# Fitting a nanobody to a Corynebacterium DUF4259 protein

A lone arginine stood out at this binding site, the only positively charged side chain among acidic residues, hydrophobic patches and exposed loop backbone. It belonged to the target, a DUF4259 domain-containing protein from Corynebacterium, and the binder was a nanobody (VHH).

Target sequence, possibly one domain of the protein: MSSWDQKIFSDDDNIDFLDEIADLDEEDILEAVRDAVLLAADQDSASDQERTNGLAAATITAIWAGAPFSAGEVAERFPFIRGNSGELDEQLIESAAELLETVGDDEDEDVEQFLEALA

Starting nanobody: EVQLVESGGGVVQPGGSLRLSCAASGFTLSSYQSYWYRQAAGIERELIASINIGDKAFYVKSVKGRFTISRDNSENTMYLQMNSLRAEDTGLYYCATDYKSPGEKFPKAHWGQGTLVTVSS

Here is the predicted structure of the unmutated complex.
Amino acid sequence: MSSWDQKIFSDDDNIDFLDEIADLDEEDILEAVRDAVLLAADQDSASDQERTNGLAAATITAIWAGAPFSAGEVAERFPFIRGNSGELDEQLIESAAELLETVGDDEDEDVEQFLEALA
Amino acid sequence: EVQLVESGGGVVQPGGSLRLSCAASGFTLSSYQSYWYRQAAGIERELIASINIGDKAFYVKSVKGRFTISRDNSENTMYLQMNSLRAEDTGLYYCATDYKSPGEKFPKAHWGQGTLVTVSS
């Protein structure tokens, strides 16, 4: 019954991350999401917290690209996750997809729908 | 005013079909991402299908292959075609759209009132 988006967004490290992003202006939100994805994509240097935040940011990127997102307390608390930030750059899309691919073997449910939106 | 109105619910036997409609007024439906949710008694509302601005459709596993989401821009209406209905599909079906009011920072989900689907013999 669990879904990937519920799992990743409910992690305490990601609640803190999402709280910080929610206070930013719209352009800065996109940049913060991009930075988190790219930082985690540099896997040799990313910490566990950076990887966890990067996975949430990659999931947000997929939702912006059209992936389904469960309506719930997270979506109501962090309305920017449902925001359409326009066209996403190719580097962000590719890096987000690469990050989410690292989860598939361990969390085989529902990640596929987010990867599909990034394709 | 921004409004979503669902229709097409009813009582149907297992294996039957229904087509739900979600008529939008006060905004252009195709400019936003839209969703169908359902709620069975005693359970939280669950997403079942979505359609994005580029007309790409997504479905949860339990309805994939049986349900089809679509949109008719000339009628400003979204549809859910439900085939091969099962008892577990019984519930209140809502449409929702992530509408951004002028002057608002972010879109906010706008919900219809729901249309009841009952699948029973």

Every effect described here came from comparing predicted interfaces, so structures and outcomes alike were computed rather than measured. Numbering runs sequentially along each chain and follows no antibody scheme.

All three binding loops (CDRs) met the target in the starting model. In CDR3, Phe106 lay against target Glu26, Ile29, Pro79 and Phe80, while Asp98 and Lys100 formed salt bridges with target Arg82 and Glu26, respectively. Gln33 of CDR1, Asn52 and Phe58 of CDR2, and framework Tyr37 and Leu47 gathered along the target loop from Gly66 to Ser70. This design was the current lead at the outset.

## Mutant 1: Q33I and F106L

With Q33I and F106L, the design ranked worse than the start. Binder Gln33 had hydrogen-bonded to the backbone of target Gly66 and Ala67, which an isoleucine side chain cannot do. Leucine also offered less surface than Phe106 to the target's hydrophobic patch at Ile29, Pro79 and Phe80. Either change may have mattered, but the mutant could not be placed reliably on the target.

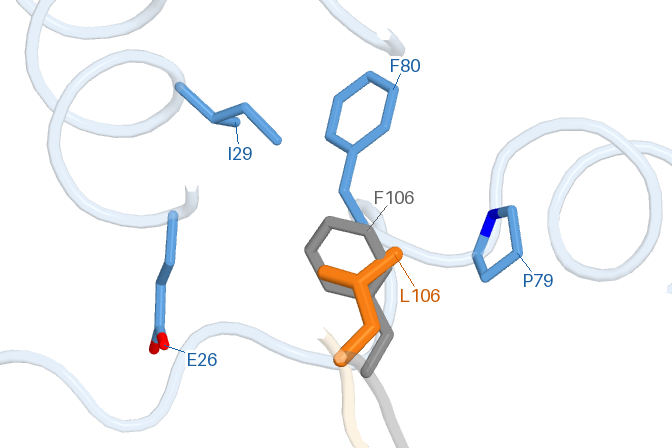
F106L beside target Glu26, Ile29, Pro79 and Phe80, with the old side chain gray, the new one orange and target residues blue. These views use one predicted model apiece and draw its polar contacts as dashes; only those that persist from model to model count as bonds in the text.

## Mutant 2: D98E and F106M

Predicted binding was weaker after D98E and F106M, and the starting design stayed. Glutamate kept the charge that paired binder Asp98 with target Arg82 but added a carbon, while methionine replaced the flat ring at binder position 106 with a flexible chain. A poorer fit at either place was plausible, though no dependable complex emerged to show it.

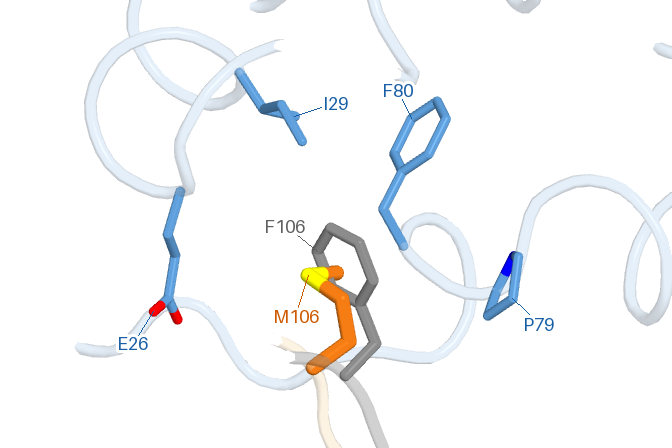
F106M with target Glu26, Ile29, Pro79 and Phe80.

## Mutant 3: F106W and A109L

The pairing of F106W and A109L was computed to be favorable, and it became the current lead. Binder Trp106 kept the contacts with target Glu26, Ile29, Pro79 and Phe80 and extended to Gly83. Binder Leu109 rested against target Arg82, which alanine had only grazed. Elsewhere, binder Phe58 reached target Gln113, and binder Lys105 lost its hydrogen bond to the backbone of target Leu24. The larger CDR3 side chains probably buried more surface, although their contributions could not be separated.

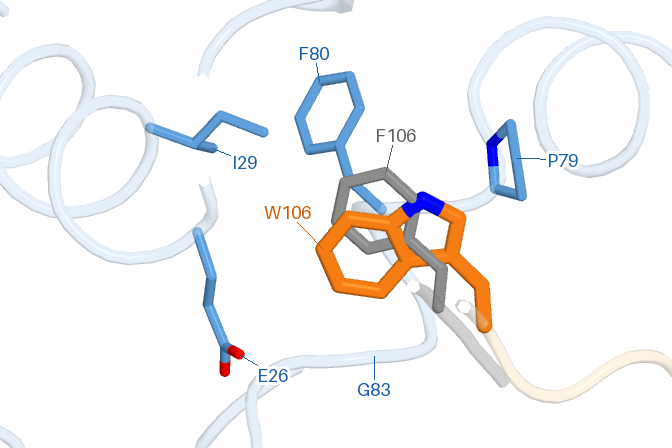
F106W among target Glu26, Ile29, Pro79, Phe80 and Gly83.

## Mutant 4: Q33T and K105F

Introducing Q33T and K105F made predicted binding far weaker and left the binder's position uncertain. Threonine may have been too short to reproduce the hydrogen bonds from binder Gln33 to target Gly66 and Ala67. Binder Lys105 had only brushed target Leu24, but a bulky, uncharged ring might have suited that acidic stretch poorly.

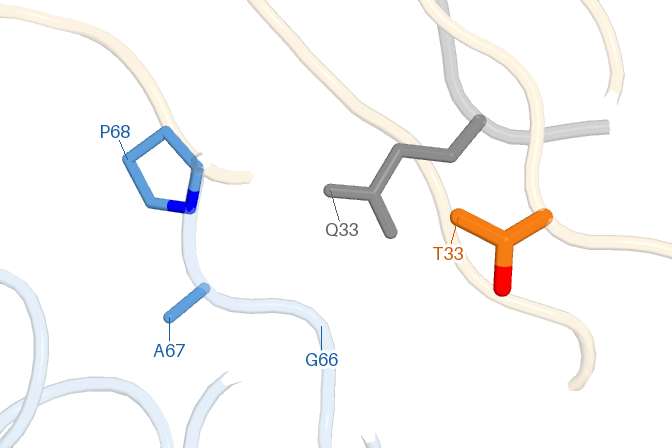
Q33T next to target Gly66, Ala67 and Pro68.

## Mutant 5: I53V, W106F and L109A

The mutant carrying I53V, W106F and L109A was predicted to bind worse than the current lead. Binder Phe106 still met target Ile29, Pro79 and Phe80 but lost Glu26 and Gly83, and binder Ala109 scarcely reached target Arg82. A salt bridge from binder Lys61 to target Glu109 also disappeared. Since binder position 53 made no lasting contact in either form, the result supported the value of the larger CDR3 pair.

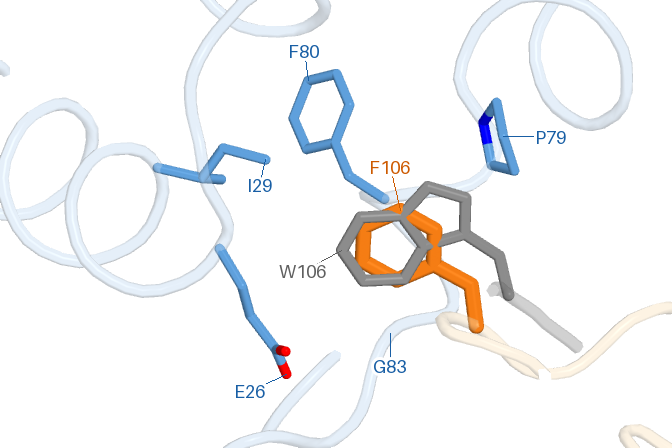
W106F against target Glu26, Ile29, Pro79, Phe80 and Gly83.

## Mutant 6: Y35N and N52D

Together, Y35N and N52D were computed to be strongly unfavorable. Binder Tyr35 had hydrogen-bonded to target Arg82, a gap that asparagine probably could not span. Binder Asn52 had lain against target Gly66, where aspartate would bring a negative charge near backbone carbonyls. Without a trustworthy model of the complex, both explanations remained inferences.

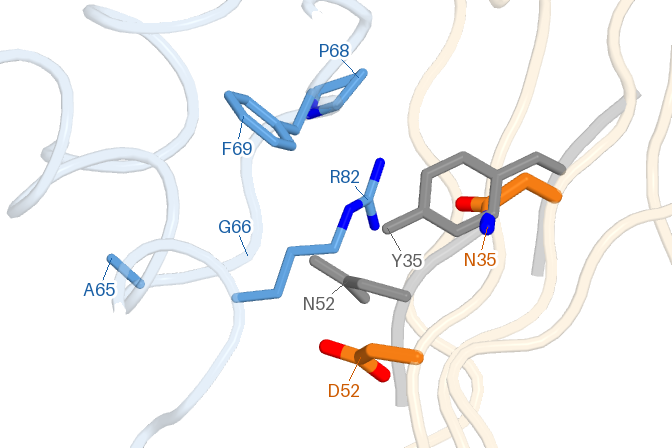
Y35N and N52D near target Ala65, Gly66, Pro68, Phe69 and Arg82.

## Mutant 7: K56R, F58Y and W106F

Combining K56R, F58Y and W106F gave a design that ranked far worse and had no well-defined placement. Binder Lys56 had hydrogen-bonded to the backbone of target Glu116, and binder Phe58 had nestled among target Gly66, Ala67, Pro68, Gln113 and Ala117. Arginine's broader tip or tyrosine's hydroxyl may have crowded this region, compounding the loss of the binder's tryptophan.

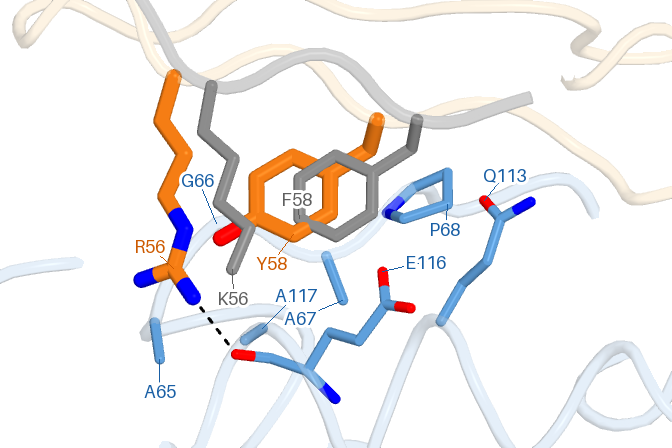
F58Y and K56R with target Ala65 to Pro68, Gln113, Glu116 and Ala117.

## Mutant 8: Q33L, K105P and W106F

Predicted binding was much weaker with Q33L, K105P and W106F. Leucine lacked the amide that had linked binder Gln33 to the backbone of target Gly66 and Ala67, and phenylalanine offered a smaller ring to the hydrophobic patch. Binder Lys105 had little contact to lose, but proline could have reshaped CDR3. The prediction was too uncertain to distinguish these possibilities.

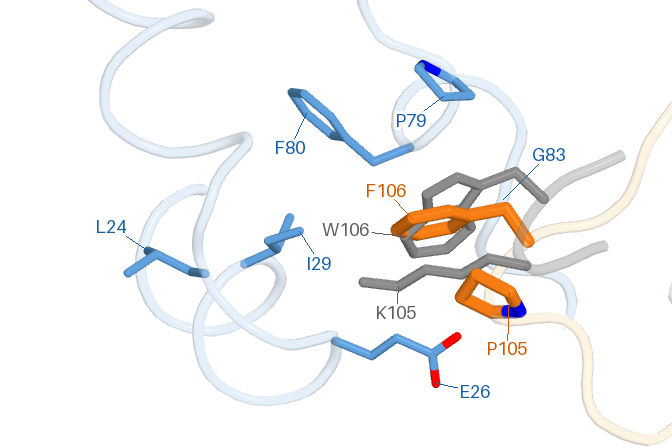
W106F and K105P beside target Leu24, Glu26, Ile29, Pro79, Phe80 and Gly83.

## Mutant 9: F58Y and W106K

The double mutant with F58Y and W106K was predicted to bind far worse, and it did not settle convincingly on the target. Although lysine at binder position 106 might have paired with target Glu26, it was probably a poor substitute for a broad ring over Ile29, Pro79 and Phe80. Tyrosine again brought a hydroxyl to the binder ring beside target Pro68, but its own effect was not isolated.

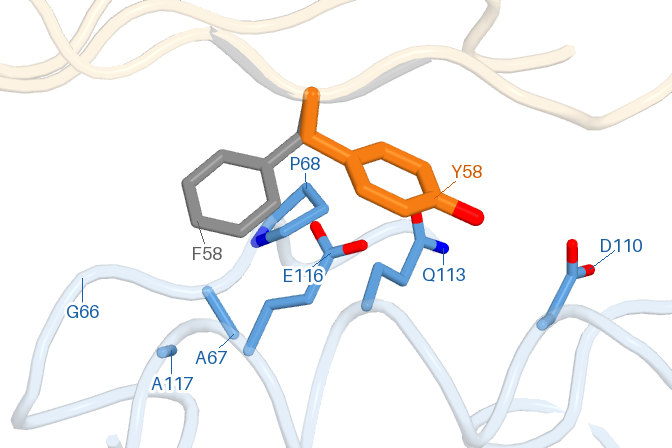
F58Y, laid onto the earlier design's pose, with target Gly66 to Pro68, Asp110, Gln113, Glu116 and Ala117.

## Mutant 10: Y35W, F58L and Y59S

Changing three aromatics through Y35W, F58L and Y59S was computed to be highly unfavorable. The binder gave up the Tyr35 hydroxyl that had bonded to target Arg82, the Phe58 ring between target Pro68 and Ala117, and the Tyr59 ring that had skimmed target Gln113. A loss of shape fit seemed likely, though the new contacts could not be established.

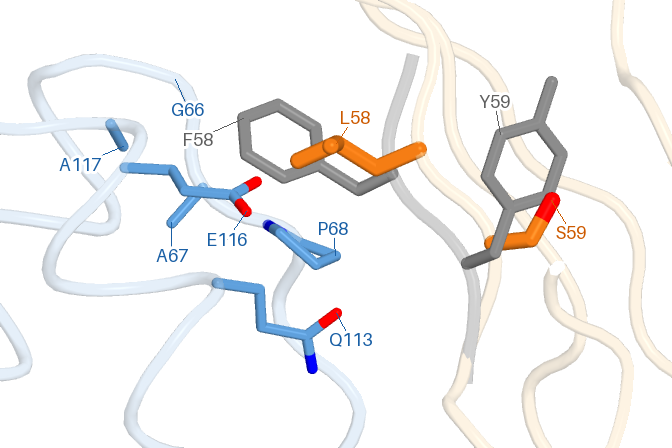
F58L and Y59S, laid onto the earlier design's pose, near target Gly66 to Pro68, Gln113, Glu116 and Ala117.

## Mutant 11: D55G, A57G and S101G

With D55G, A57G and S101G, the design ranked better and became the current lead. None of these binder positions touched the target consistently, before or after. Nearby, however, binder Ser50 and Asn52 gained hydrogen bonds to the backbone of target Gly66 and Ala65, respectively, and binder Val60 met target Pro68. In exchange, binder Gln33 lost its bond to target Ala67, and binder Phe58 drew away from target Ala67 and Gln113.

Glycine permits backbone angles that other residues resist, so the loops may have settled differently. Removing binder Asp55 may also have eased repulsion from the acidic target.

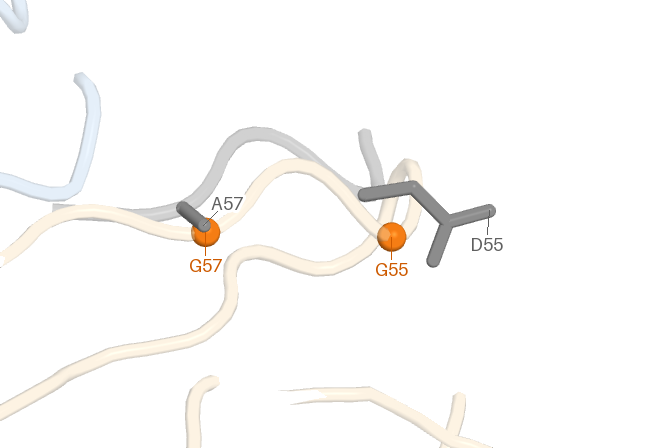
D55G and A57G, with the old binder laid onto the new pose and no target residue close enough to draw.

## Mutant 12: Q33I and K105L

Predicted binding was essentially unchanged by Q33I and K105L, so the current lead stayed. Binder Gln33 by now made only glancing contact with target Ile63 to Gly66, and isoleucine sat against Gly66. Leucine gave up the hydrogen bond that binder Lys105 had regained with target Leu24, and binder Trp106 slipped off target Gly83. Neither replaced side chain seemed essential in this background, though gains and losses might have cancelled.

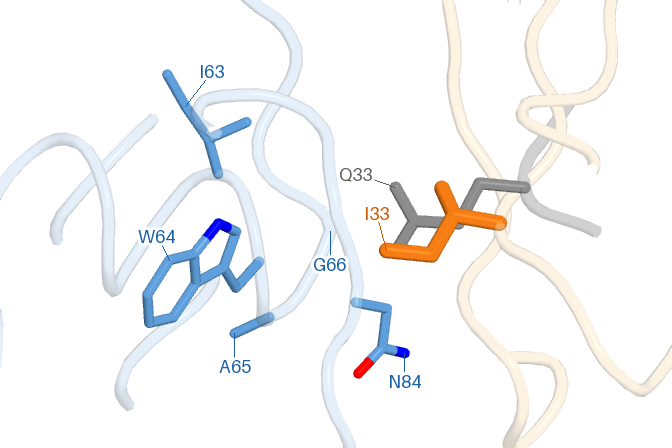
Q33I alongside target Ile63, Trp64, Ala65, Gly66 and Asn84.

## Mutant 13: G54L, K100R and K108V

The set G54L, K100R and K108V made predicted binding far stronger, and all three were carried forward. Binder Arg100 formed a salt bridge with target Glu26, which lysine had hardly reached in the preceding lead. Binder Gln33 also gained a hydrogen bond to the backbone of target Ile63. Arginine's long reach and flat, charged tip suit a carboxylate, but it could not take sole credit. Binder positions 54 and 108 had no persistent target contact before or after, yet could have influenced loop shape.

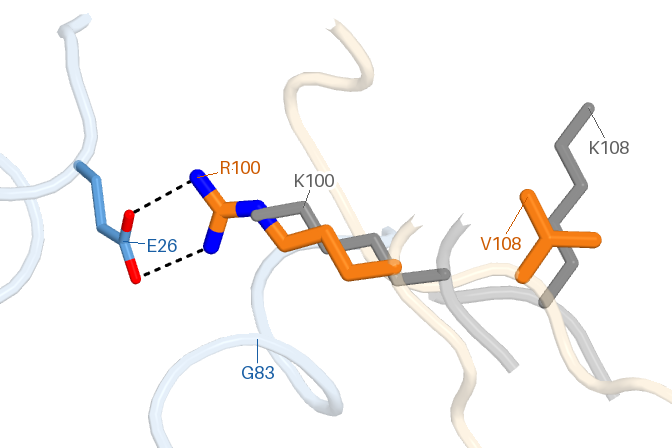
K100R and K108V with target Glu26 and Gly83.

## Mutant 14: G57A and K105P

Adding G57A and K105P produced a mutant that ranked far worse, with no reliable bound arrangement. Binder Gly57 had made no regular contact, while binder Lys105 had hydrogen-bonded to the backbone of target Leu24. Mutant 12 had lost that bond at no net cost, so restriction of the backbone by proline, alanine or both was the likelier cause.

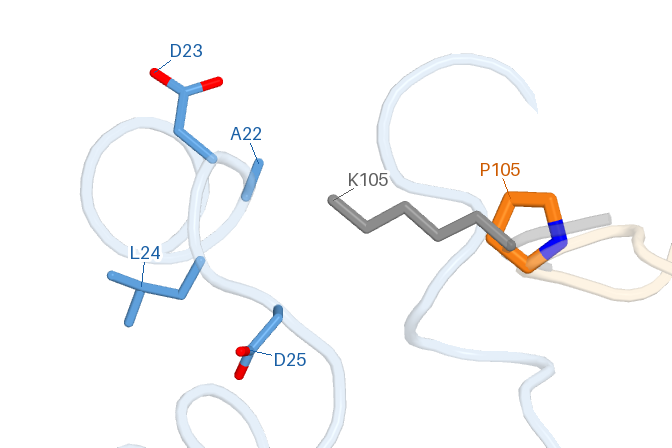
K105P near target Ala22, Asp23, Leu24 and Asp25.

## Mutant 15: Q33H and R100H

The mutations Q33H and R100H were computed to be very unfavorable. Binder His33 leaned on target Trp64, giving up glutamine's hydrogen bond to Ile63 and contact with Gly66. Binder His100, shorter than arginine and mostly uncharged, lost the salt bridge to target Glu26. Binder Leu47 also parted from target Phe69. The lost polar links probably contributed, in unknown shares.

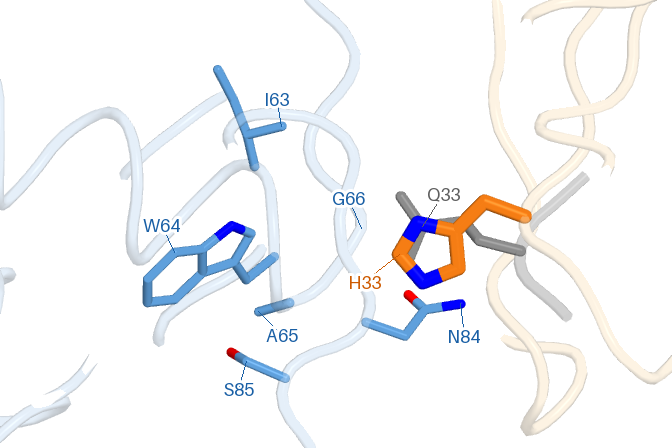
Q33H among target Ile63 to Gly66, Asn84 and Ser85.

## Mutant 16: I53E, G55D and R100K

A design with I53E, G55D and R100K was predicted to bind much worse. Yet binder Lys100 kept the salt bridge to target Glu26, and binder Glu53 hydrogen-bonded to target Asn84, whereas isoleucine had merely grazed Ser85. The losses lay elsewhere: binder Gln33 no longer bonded to target Ile63, and binder Pro107 left target Arg82. These contacts explained the drop only partly, and the added negative charges may have been repelled by the acidic target.

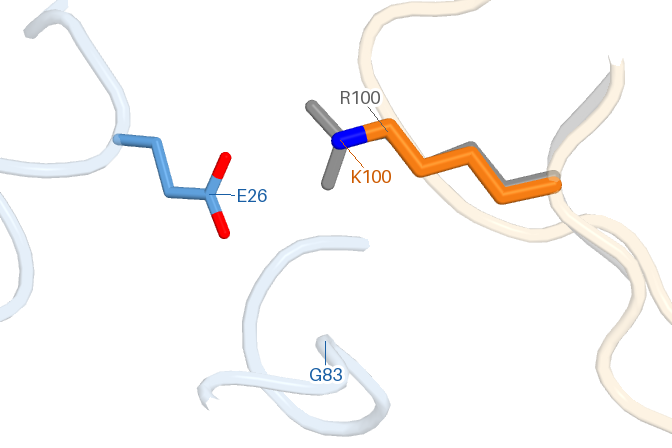
R100K beside target Glu26 and Gly83.

## Mutant 17: S50K and F58V

After S50K and F58V, predicted binding was far weaker and the complex was poorly defined. Binder Ser50 had hydrogen-bonded to the backbone of target Gly66, in a space probably too tight for lysine. Valine was unlikely to cover target Gly66, Pro68, Glu116 and Ala117 as binder Phe58 had.

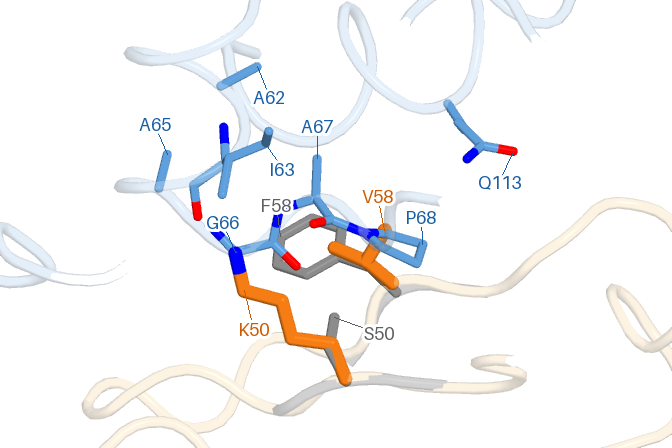
F58V and S50K, laid onto the earlier design's pose, with target Ala62, Ile63, Ala65 to Pro68 and Gln113.

## The resulting design

Mutant 13 was the best overall, ranking far better than the start with a confidently predicted interface. It carried G54L, D55G, A57G, K100R, S101G, F106W, K108V and A109L.

Final nanobody: EVQLVESGGGVVQPGGSLRLSCAASGFTLSSYQSYWYRQAAGIERELIASINILGKGFYVKSVKGRFTISRDNSENTMYLQMNSLRAEDTGLYYCATDYRGPGEKWPVLHWGQGTLVTVSS

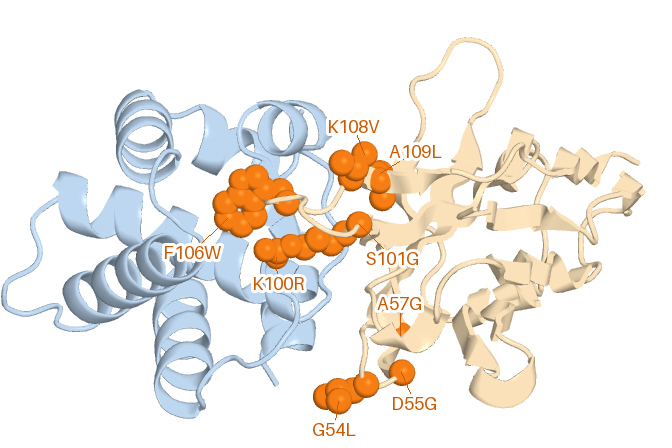
The whole final complex, with the target pale blue, the binder pale orange and side chains that differ from the start as orange spheres.

## What this target wanted from a binder

In CDR3, the predictions favored a large aromatic, Trp106, over target Ile29, Pro79 and Phe80, and a long positive side chain, Arg100, at target Glu26. The target's lone Arg82 was met by both charge and packing, from binder Asp98, Pro107 and Leu109.

Along target Ile63 to Gly66, the favored design offered the backbone neutral hydrogen-bonding partners: Gln33, Ser50 and Asn52. Binder Leu47, Phe58 and Val60 enclosed target Pro68 with hydrophobic surface. Glycines at binder positions 55, 57 and 101 were favored as a group, despite making no steady contact.

The predictions disfavored mutants that shrank binder residue 106, replaced Phe58 or Tyr35, put proline at 105, histidine at 100 or lysine at 50, or added acidic residues to CDR2. Because every mutant combined mutations, these warnings were firmest where they recurred, above all at binder positions 58 and 106.